# Shaping a nanobody to a streptococcal PqqD family protein

A site made of both strands and helices asks a binder for several kinds of chemistry at once. On this target, a PqqD family protein from Streptococcus, backbone groups that can form hydrogen bonds lie among hydrophobic, polar and charged side chains. Burying hydrocarbon is generally favorable, whereas stripping water from a polar group is costly unless a new partner replaces it.

All structures and binding outcomes described here were computational predictions, and none came from an assay.

Target sequence: MLEKNPFVTEKYQDNNLFLIYNNKVHILTGIAPFIWESIRNGISREYLLAEILNNYDVKEKKAEKDLEKIIKKLLVLGVLTEK

Starting nanobody: QVQLQESGGGLVQAGGSLRLSCAASGRTISTFNVGWYRQAPGKEREFVATILPSGFTSYADSVKGRFTISRDNAKNTVYLQMNSLKPEDTAVYYCAAVSAEEIFVLTFDESTYAYWGQGTQVTVSS

The two are predicted to dock like this:
Amino acid sequence: MLEKNPFVTEKYQDNNLFLIYNNKVHILTGIAPFIWESIRNGISREYLLAEILNNYDVKEKKAEKDLEKIIKKLLVLGVLTEK
Amino acid sequence: QVQLQESGGGLVQAGGSLRLSCAASGRTISTFNVGWYRQAPGKEREFVATILPSGFTSYADSVKGRFTISRDNAKNTVYLQMNSLKPEDTAVYYCAAVSAEEIFVLTFDESTYAYWGQGTQVTVSS
């Protein structure tokens, strides 16, 4: 189950999302802002993949690969947590 | 494979200007996130500026208002215009790039970037 770290500040500019945490700035580009915005309390990877496929014209294997990369990076940065 | 070559460095007086170029070869960098980093002697490499394929730019606080990053896709080149230079801007400047189709979360640490140039020296005298 994925949860946003509540200490992250979100800032939007142009089609990019900035996450500010621990005095560091991270820029989410492409599909990553949509993924971040779709994360709600206790959401699963399965639900996120379904949201991507419903909103983007993309092959399932590519969407799954991109989602996995993005979630892994957000977890490493501490902006996202998983239980 | 992408190869990056910086140029345009040199010696300049405080208050002066330089324009750095980062020429890319091997692949078109129009779909790449491109950034400039710098490293002063004895210090860690630090973020300076980045430009995304969309044309969006972001800058370190220490250079905002003085430096401008830009992209010329026809020349496969990214530029860093540096105005109002200060002695603390003295460093080796590196160009770095990563495919925007592969990386959707950009950090300001150097581990984000797949390709790096060899660097160009900028020296600002008082």

Numbering runs sequentially along each chain and follows no antibody scheme. Every mutation was in the nanobody's binding loops, CDR1 to CDR3. Each design was built from and compared with the reference, the best design up to that point. The first reference was the starting nanobody, which could not be placed reliably on the target.

## Side chains of CDR2 and CDR3

For the Phe56→Ser design, mutated in CDR2, predicted binding deteriorated. An aromatic ring gave way to a small polar group, but neither complex was modelled with enough certainty to say which contacts changed.

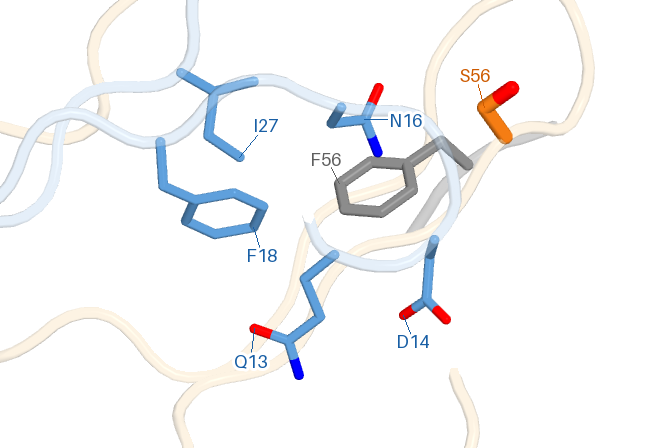
Phe56→Ser, with the old side chain in gray, the new one in orange, and target residues including Asn16, Phe18 and Ile27 in blue. Here and below, any dashes link polar atoms that lie close in one sampled model; the text counts only contacts that most of the models share.

Binding after Ser54→His, also in CDR2, was predicted to be weaker. Histidine is much bulkier than serine, although without a dependable structure, crowding remained only a guess.

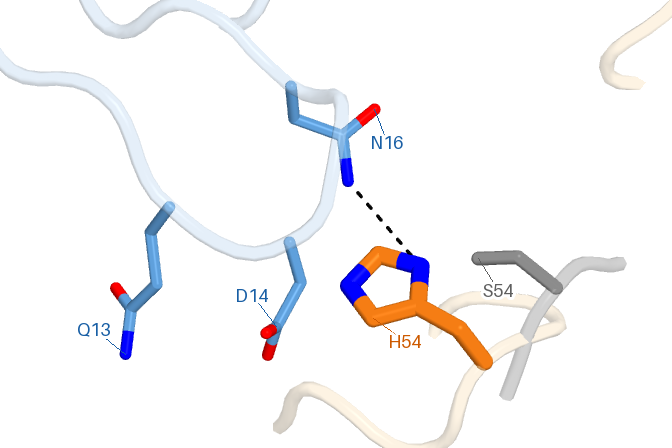
Ser54→His beside target Gln13, Asp14 and Asn16.

Once Phe104→Ser was introduced in CDR3, the nanobody became a weaker binder in the prediction. Losing a large hydrophobic surface may have mattered, but no contacts could be assigned.

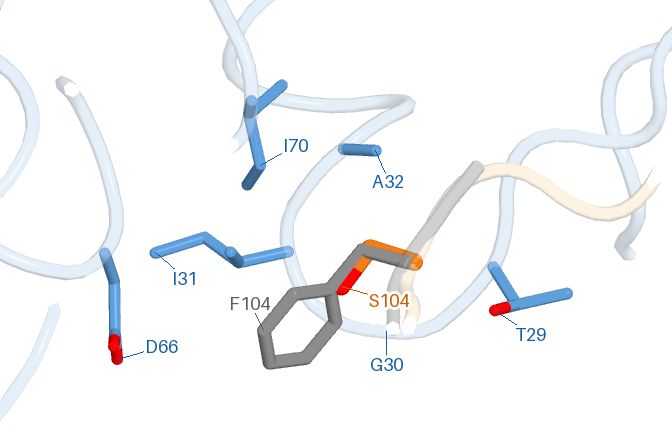
Phe104→Ser with target Thr29, Gly30, Ile31, Asp66 and Ile70.

For the design combining Phe56→Leu in CDR2 with Glu102→Leu and Val105→Ile in CDR3, computed binding declined. All three new side chains were aliphatic, and one replaced a charge. Their effects could not be separated, and the binding geometry stayed uncertain.

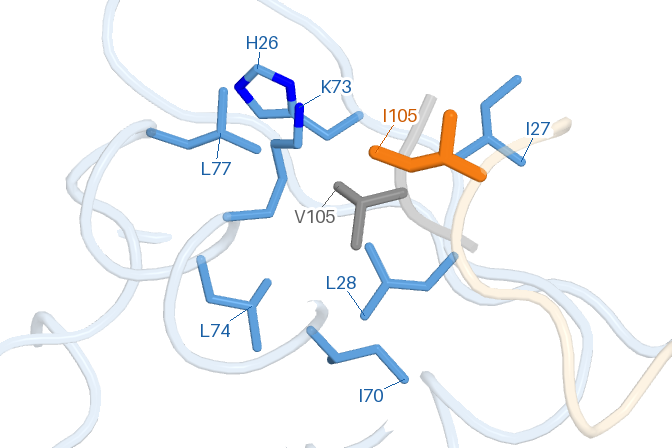
Val105→Ile among target Leu28, Ile70, Lys73 and Leu74.

Binding after Phe104→Leu was expected to be weaker. Leucine kept the hydrophobic character but replaced a flat ring with a branched chain. This suggested that shape mattered here, though there was no trustworthy complex in which to check it.

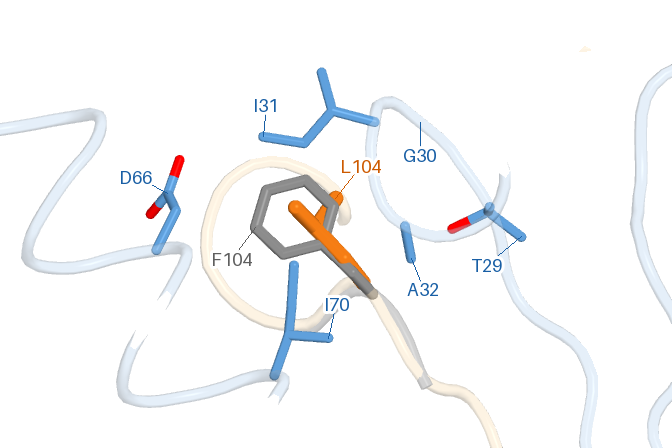
Phe104→Leu with target Thr29, Gly30, Ile31, Asp66 and Ile70.

Once Thr112→Asp was introduced in CDR3, the nanobody became a far tighter predicted binder. It could now be positioned with confidence, and Asp112 lay just within reach of target Lys73 on a helix. Attraction between their opposite charges was a plausible contributor, although so light a contact hardly explained the whole gain. This design became the reference.

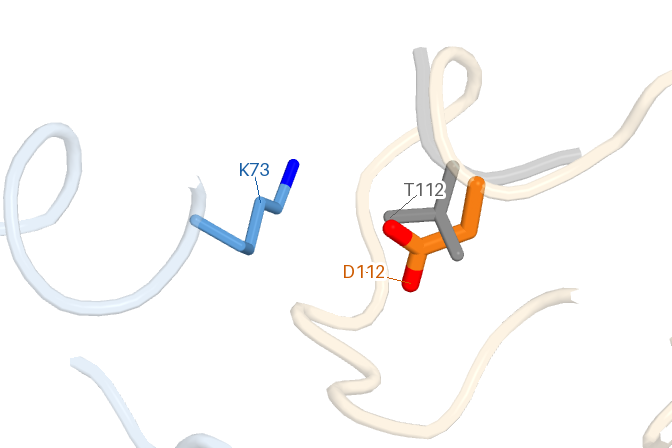
Thr112→Asp next to target Lys73.

## CDR2 and the target's strands

For Phe56→Ser on the new reference, modelled binding deteriorated. The ring had rested against target Phe18 and Ile27, whereas serine only grazed target Asp14 and Asn16. A salt bridge between binder Glu102 and target Lys69 also disappeared. In this setting, the faint polar contacts apparently did not repay those losses.

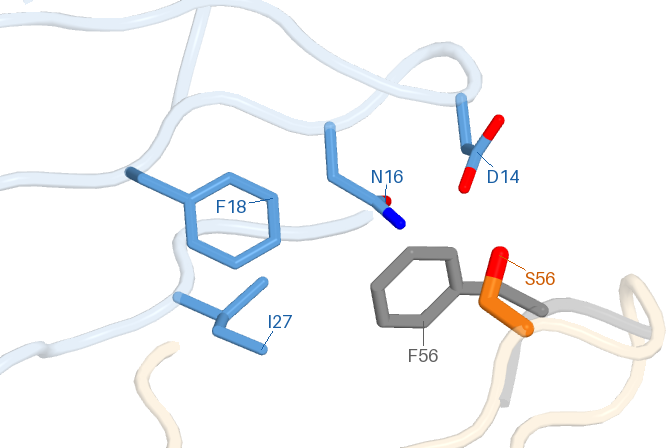
Phe56→Ser with target Asp14, Asn16, Phe18 and Ile27.

Predicted binding after Ser58→Asn was about the same. Neither side chain made lasting contact with the target from this CDR2 position, which fitted the neutral result. The reference kept serine.

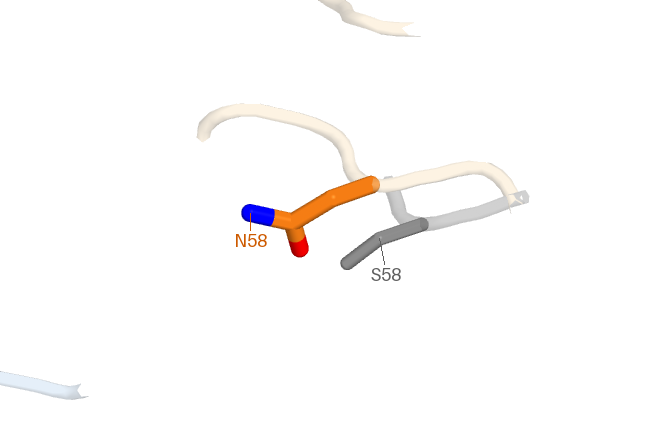
Ser58→Asn, with no target residue near enough to be drawn.

## The hydrophobic surface across strands and helices

Once Phe56→Val, Glu102→Arg and Val105→Thr were introduced together, the nanobody was predicted to be a far weaker binder. In the reference, Phe56 covered target Phe18 and Ile27, Glu102 paired with target Lys69, and Val105 nestled against target Leu28, Lys73 and Leu74. The mutations shrank the first side chain, reversed the charge of the second and made the third polar. Any of these could have contributed, and the design no longer had a reliable placement.

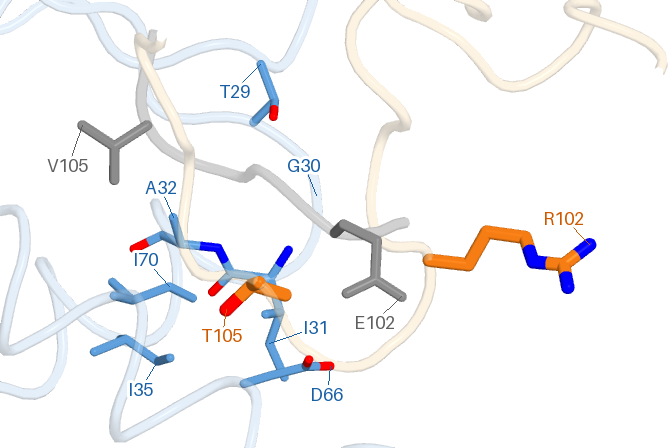
Val105→Thr and Glu102→Arg laid onto the reference pose, with target residues including Thr29, Ile31, Asp66 and Ile70.

For Val105→Lys alone, computed binding deteriorated sharply, and the bound arrangement became uncertain. Valine had sat between target Leu28 and Leu74, alongside Lys73. A long, positive side chain probably suited neither those hydrophobic walls nor the neighboring like charge.

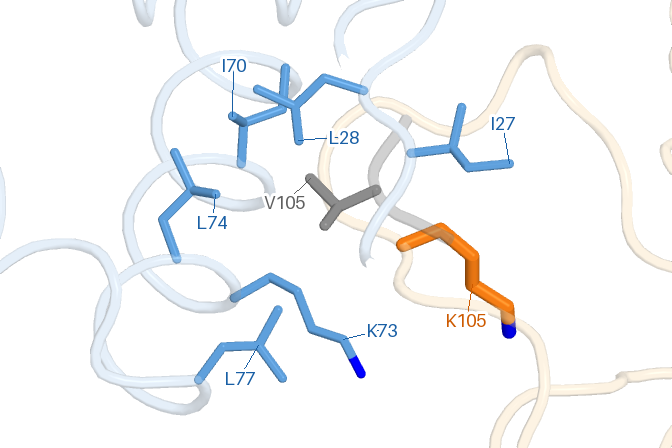
Val105→Lys laid onto the reference pose, among target Leu28, Ile70, Lys73 and Leu74.

Binding after Thr107→Trp in CDR3 was predicted to be far weaker. Threonine had fitted against target His26 and Leu77, where a strand met a helix. The large indole ring may have lacked room there, but this design gave no dependable complex to confirm a clash.

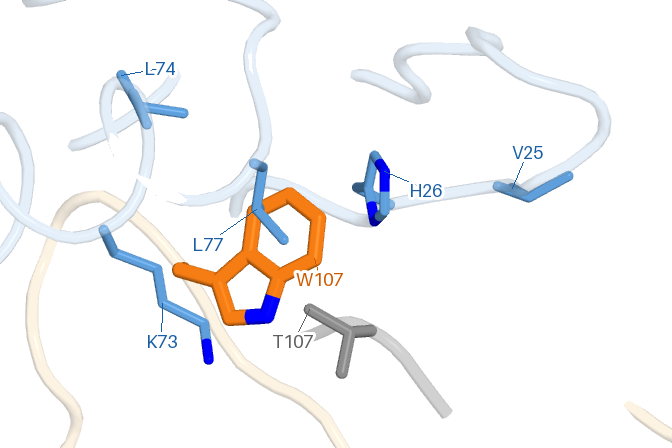
Thr107→Trp laid onto the reference pose, near target Val25, His26 and Leu77.

## CDR1 and CDR2 near the target's loops

Once Phe56→Gln was introduced, the nanobody became a weaker binder in the model. Glutamine formed a hydrogen bond to target Asn16 but gave up the ring's contacts with target Phe18 and Ile27. On this reference, the new bond seemed to be worth less than the packing it replaced.

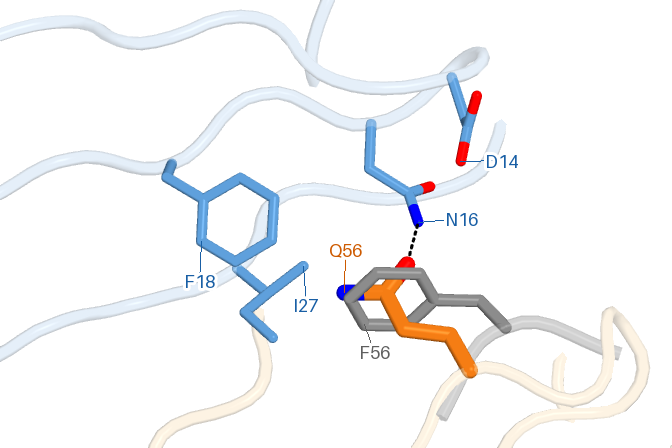
Phe56→Gln with target Asp14, Asn16, Phe18 and Ile27.

For the Asn33→His design, mutated in CDR1, predicted binding improved. Asparagine had no consistent partner on the target, while the larger histidine brushed Thr29 in a target loop. The salt bridge from binder Glu102 to target Lys69 was lost, so it was apparently dispensable, and the contacts only partly explained the gain. His33 joined Asp112 in the reference.

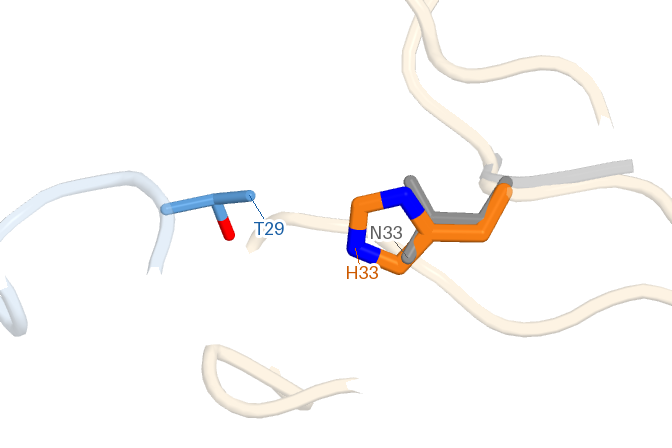
Asn33→His next to target Thr29.

Binding after Ser58→Asn, now alongside His33, was computed to be essentially unchanged. Again neither residue held a steady contact with the target, and the mutation was not kept.

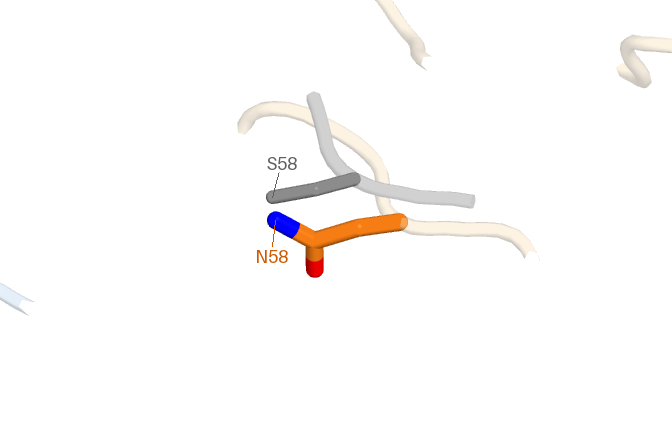
Ser58→Asn, with no target residue within drawing distance.

## The CDR3 and CDR2 contact patches

Once Ser58→Asn, Ile103→Leu and Phe108→Glu were introduced together, the nanobody became a tighter predicted binder. Asn58 still had no regular target partner. In CDR3, Leu103 kept isoleucine's light touch on target Thr29 and added one on Lys73, while Glu108 gave up phenylalanine's packing against target Ile27. These contacts did not account for the improvement, and no single mutation could be credited. All three entered the reference.

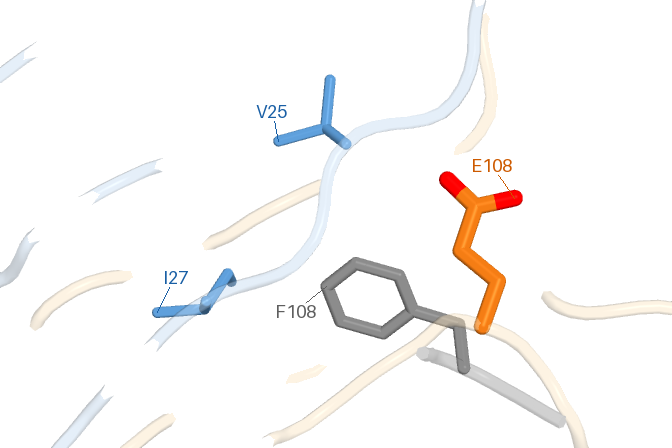
Phe108→Glu near target Val25 and Ile27.

For the design combining Phe56→Ser, Leu103→Phe and Phe104→Arg, modelled binding deteriorated greatly. Phe104 had lain against target Gly30, Ile31, Asp66 and Ile70. Arginine preserved the main-chain hydrogen bond with target Thr29 but lost the Ile31 and Asp66 contacts, and Phe103 no longer reached target Lys73.

Meanwhile, Ser56 stayed against target Phe18 and formed hydrogen bonds to Asp14, Asn16 and the backbone of Gln13. Binder Ser54 gained a hydrogen bond to target Asn16, and binder Asn58 met target Val25. The CDR3 changes may have outweighed these additions, perhaps through the cost of burying arginine's charge.

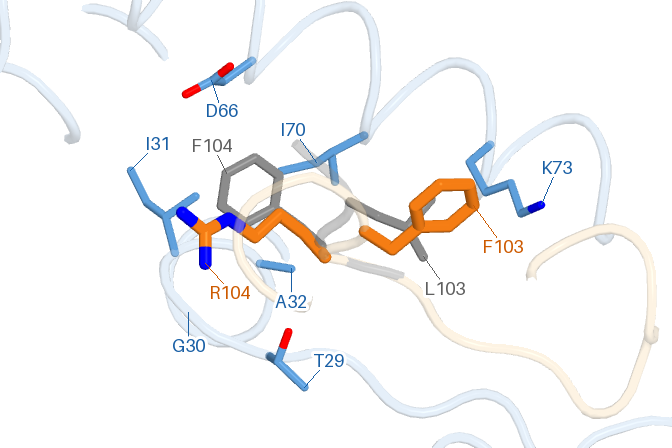
Phe104→Arg and Leu103→Phe with target Thr29, Ile31, Asp66, Ile70 and Lys73.

Binding after Phe104→Met was expected to be about the same. Methionine retained the backbone bond to target Thr29 and the contact with Ile70, while losing those with Gly30, Ile31 and Asp66. A flexible hydrophobic chain could apparently stand in for the ring here. The reference kept phenylalanine.

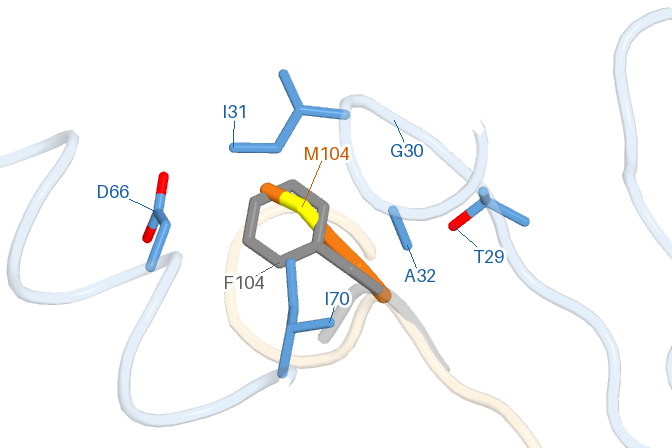
Phe104→Met with target Thr29, Gly30, Ile31, Asp66 and Ile70.

Once Phe56→Ser was introduced alone on this reference, the nanobody became a tighter binder in the prediction, and the mutation was kept. The ring had leaned on target Gln13 and Phe18, whereas serine formed a hydrogen bond to target Asp14. Its neighbors also engaged: binder Leu52 packed against target Asn16, binder Ser54 hydrogen-bonded to that same residue, and binder Asn58 settled against target Val25.

This mutation had weakened predicted binding on two earlier references, so its effect depended on the surrounding sequence. The intervening mutations may have let CDR2 sit closer once the ring was gone. The result also pointed to the CDR3 pair as the likely liability in the design containing Arg104.

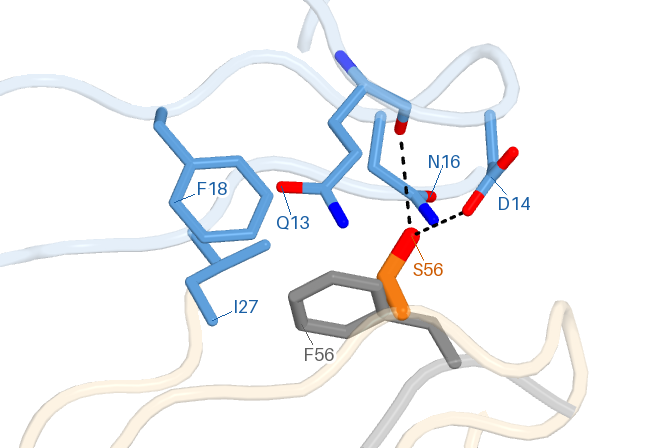
Phe56→Ser with target Gln13, Asp14, Asn16, Phe18 and Ile27.

## The interface as a whole

That last design ranked best in the series, with far stronger predicted binding than the start. It carried Asn33→His, Phe56→Ser, Ser58→Asn, Ile103→Leu, Phe108→Glu and Thr112→Asp.

Final nanobody: QVQLQESGGGLVQAGGSLRLSCAASGRTISTFHVGWYRQAPGKEREFVATILPSGSTNYADSVKGRFTISRDNAKNTVYLQMNSLKPEDTAVYYCAAVSAEELFVLTEDESDYAYWGQGTQVTVSS

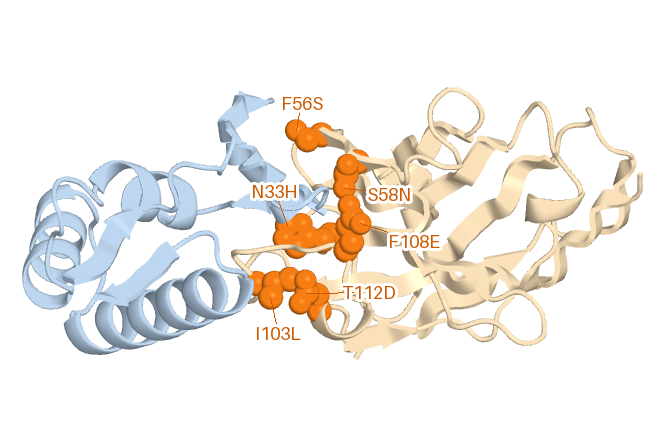
The final complex, with the target in pale blue, the nanobody in pale orange, and side chains that differ from the start as orange spheres.

The predictions favored a CDR3 that paired its backbone with the target's, through hydrogen bonds from binder Phe104 to target Thr29 and from binder Leu106 to target Ile27. Position 104 suited phenylalanine or methionine against target Ile70. Position 105 suited a compact hydrophobic valine among target Leu28, Ile70, Lys73 and Leu74, and position 107 a small threonine against target His26 and Leu77. Aspartate was strongly favored at 112, where it formed a salt bridge with target Lys73 in the final model.

Around this core, the predictions favored binder His33 against target Thr29, with binder Leu52 covering target Asn16 and Ile27. Small hydroxyl side chains at 54 and 56 suited target Asn16 and Asp14, although serine surpassed phenylalanine at 56 only with the other retained mutations present.

The predictions disfavored lysine at 105, bulky rings at 54 and 107, serine or leucine at 104 in the starting sequence, and Arg104 combined with Phe103. Overall, they favored adding polar contacts in CDR2 only while the close hydrophobic fit of CDR3 was preserved.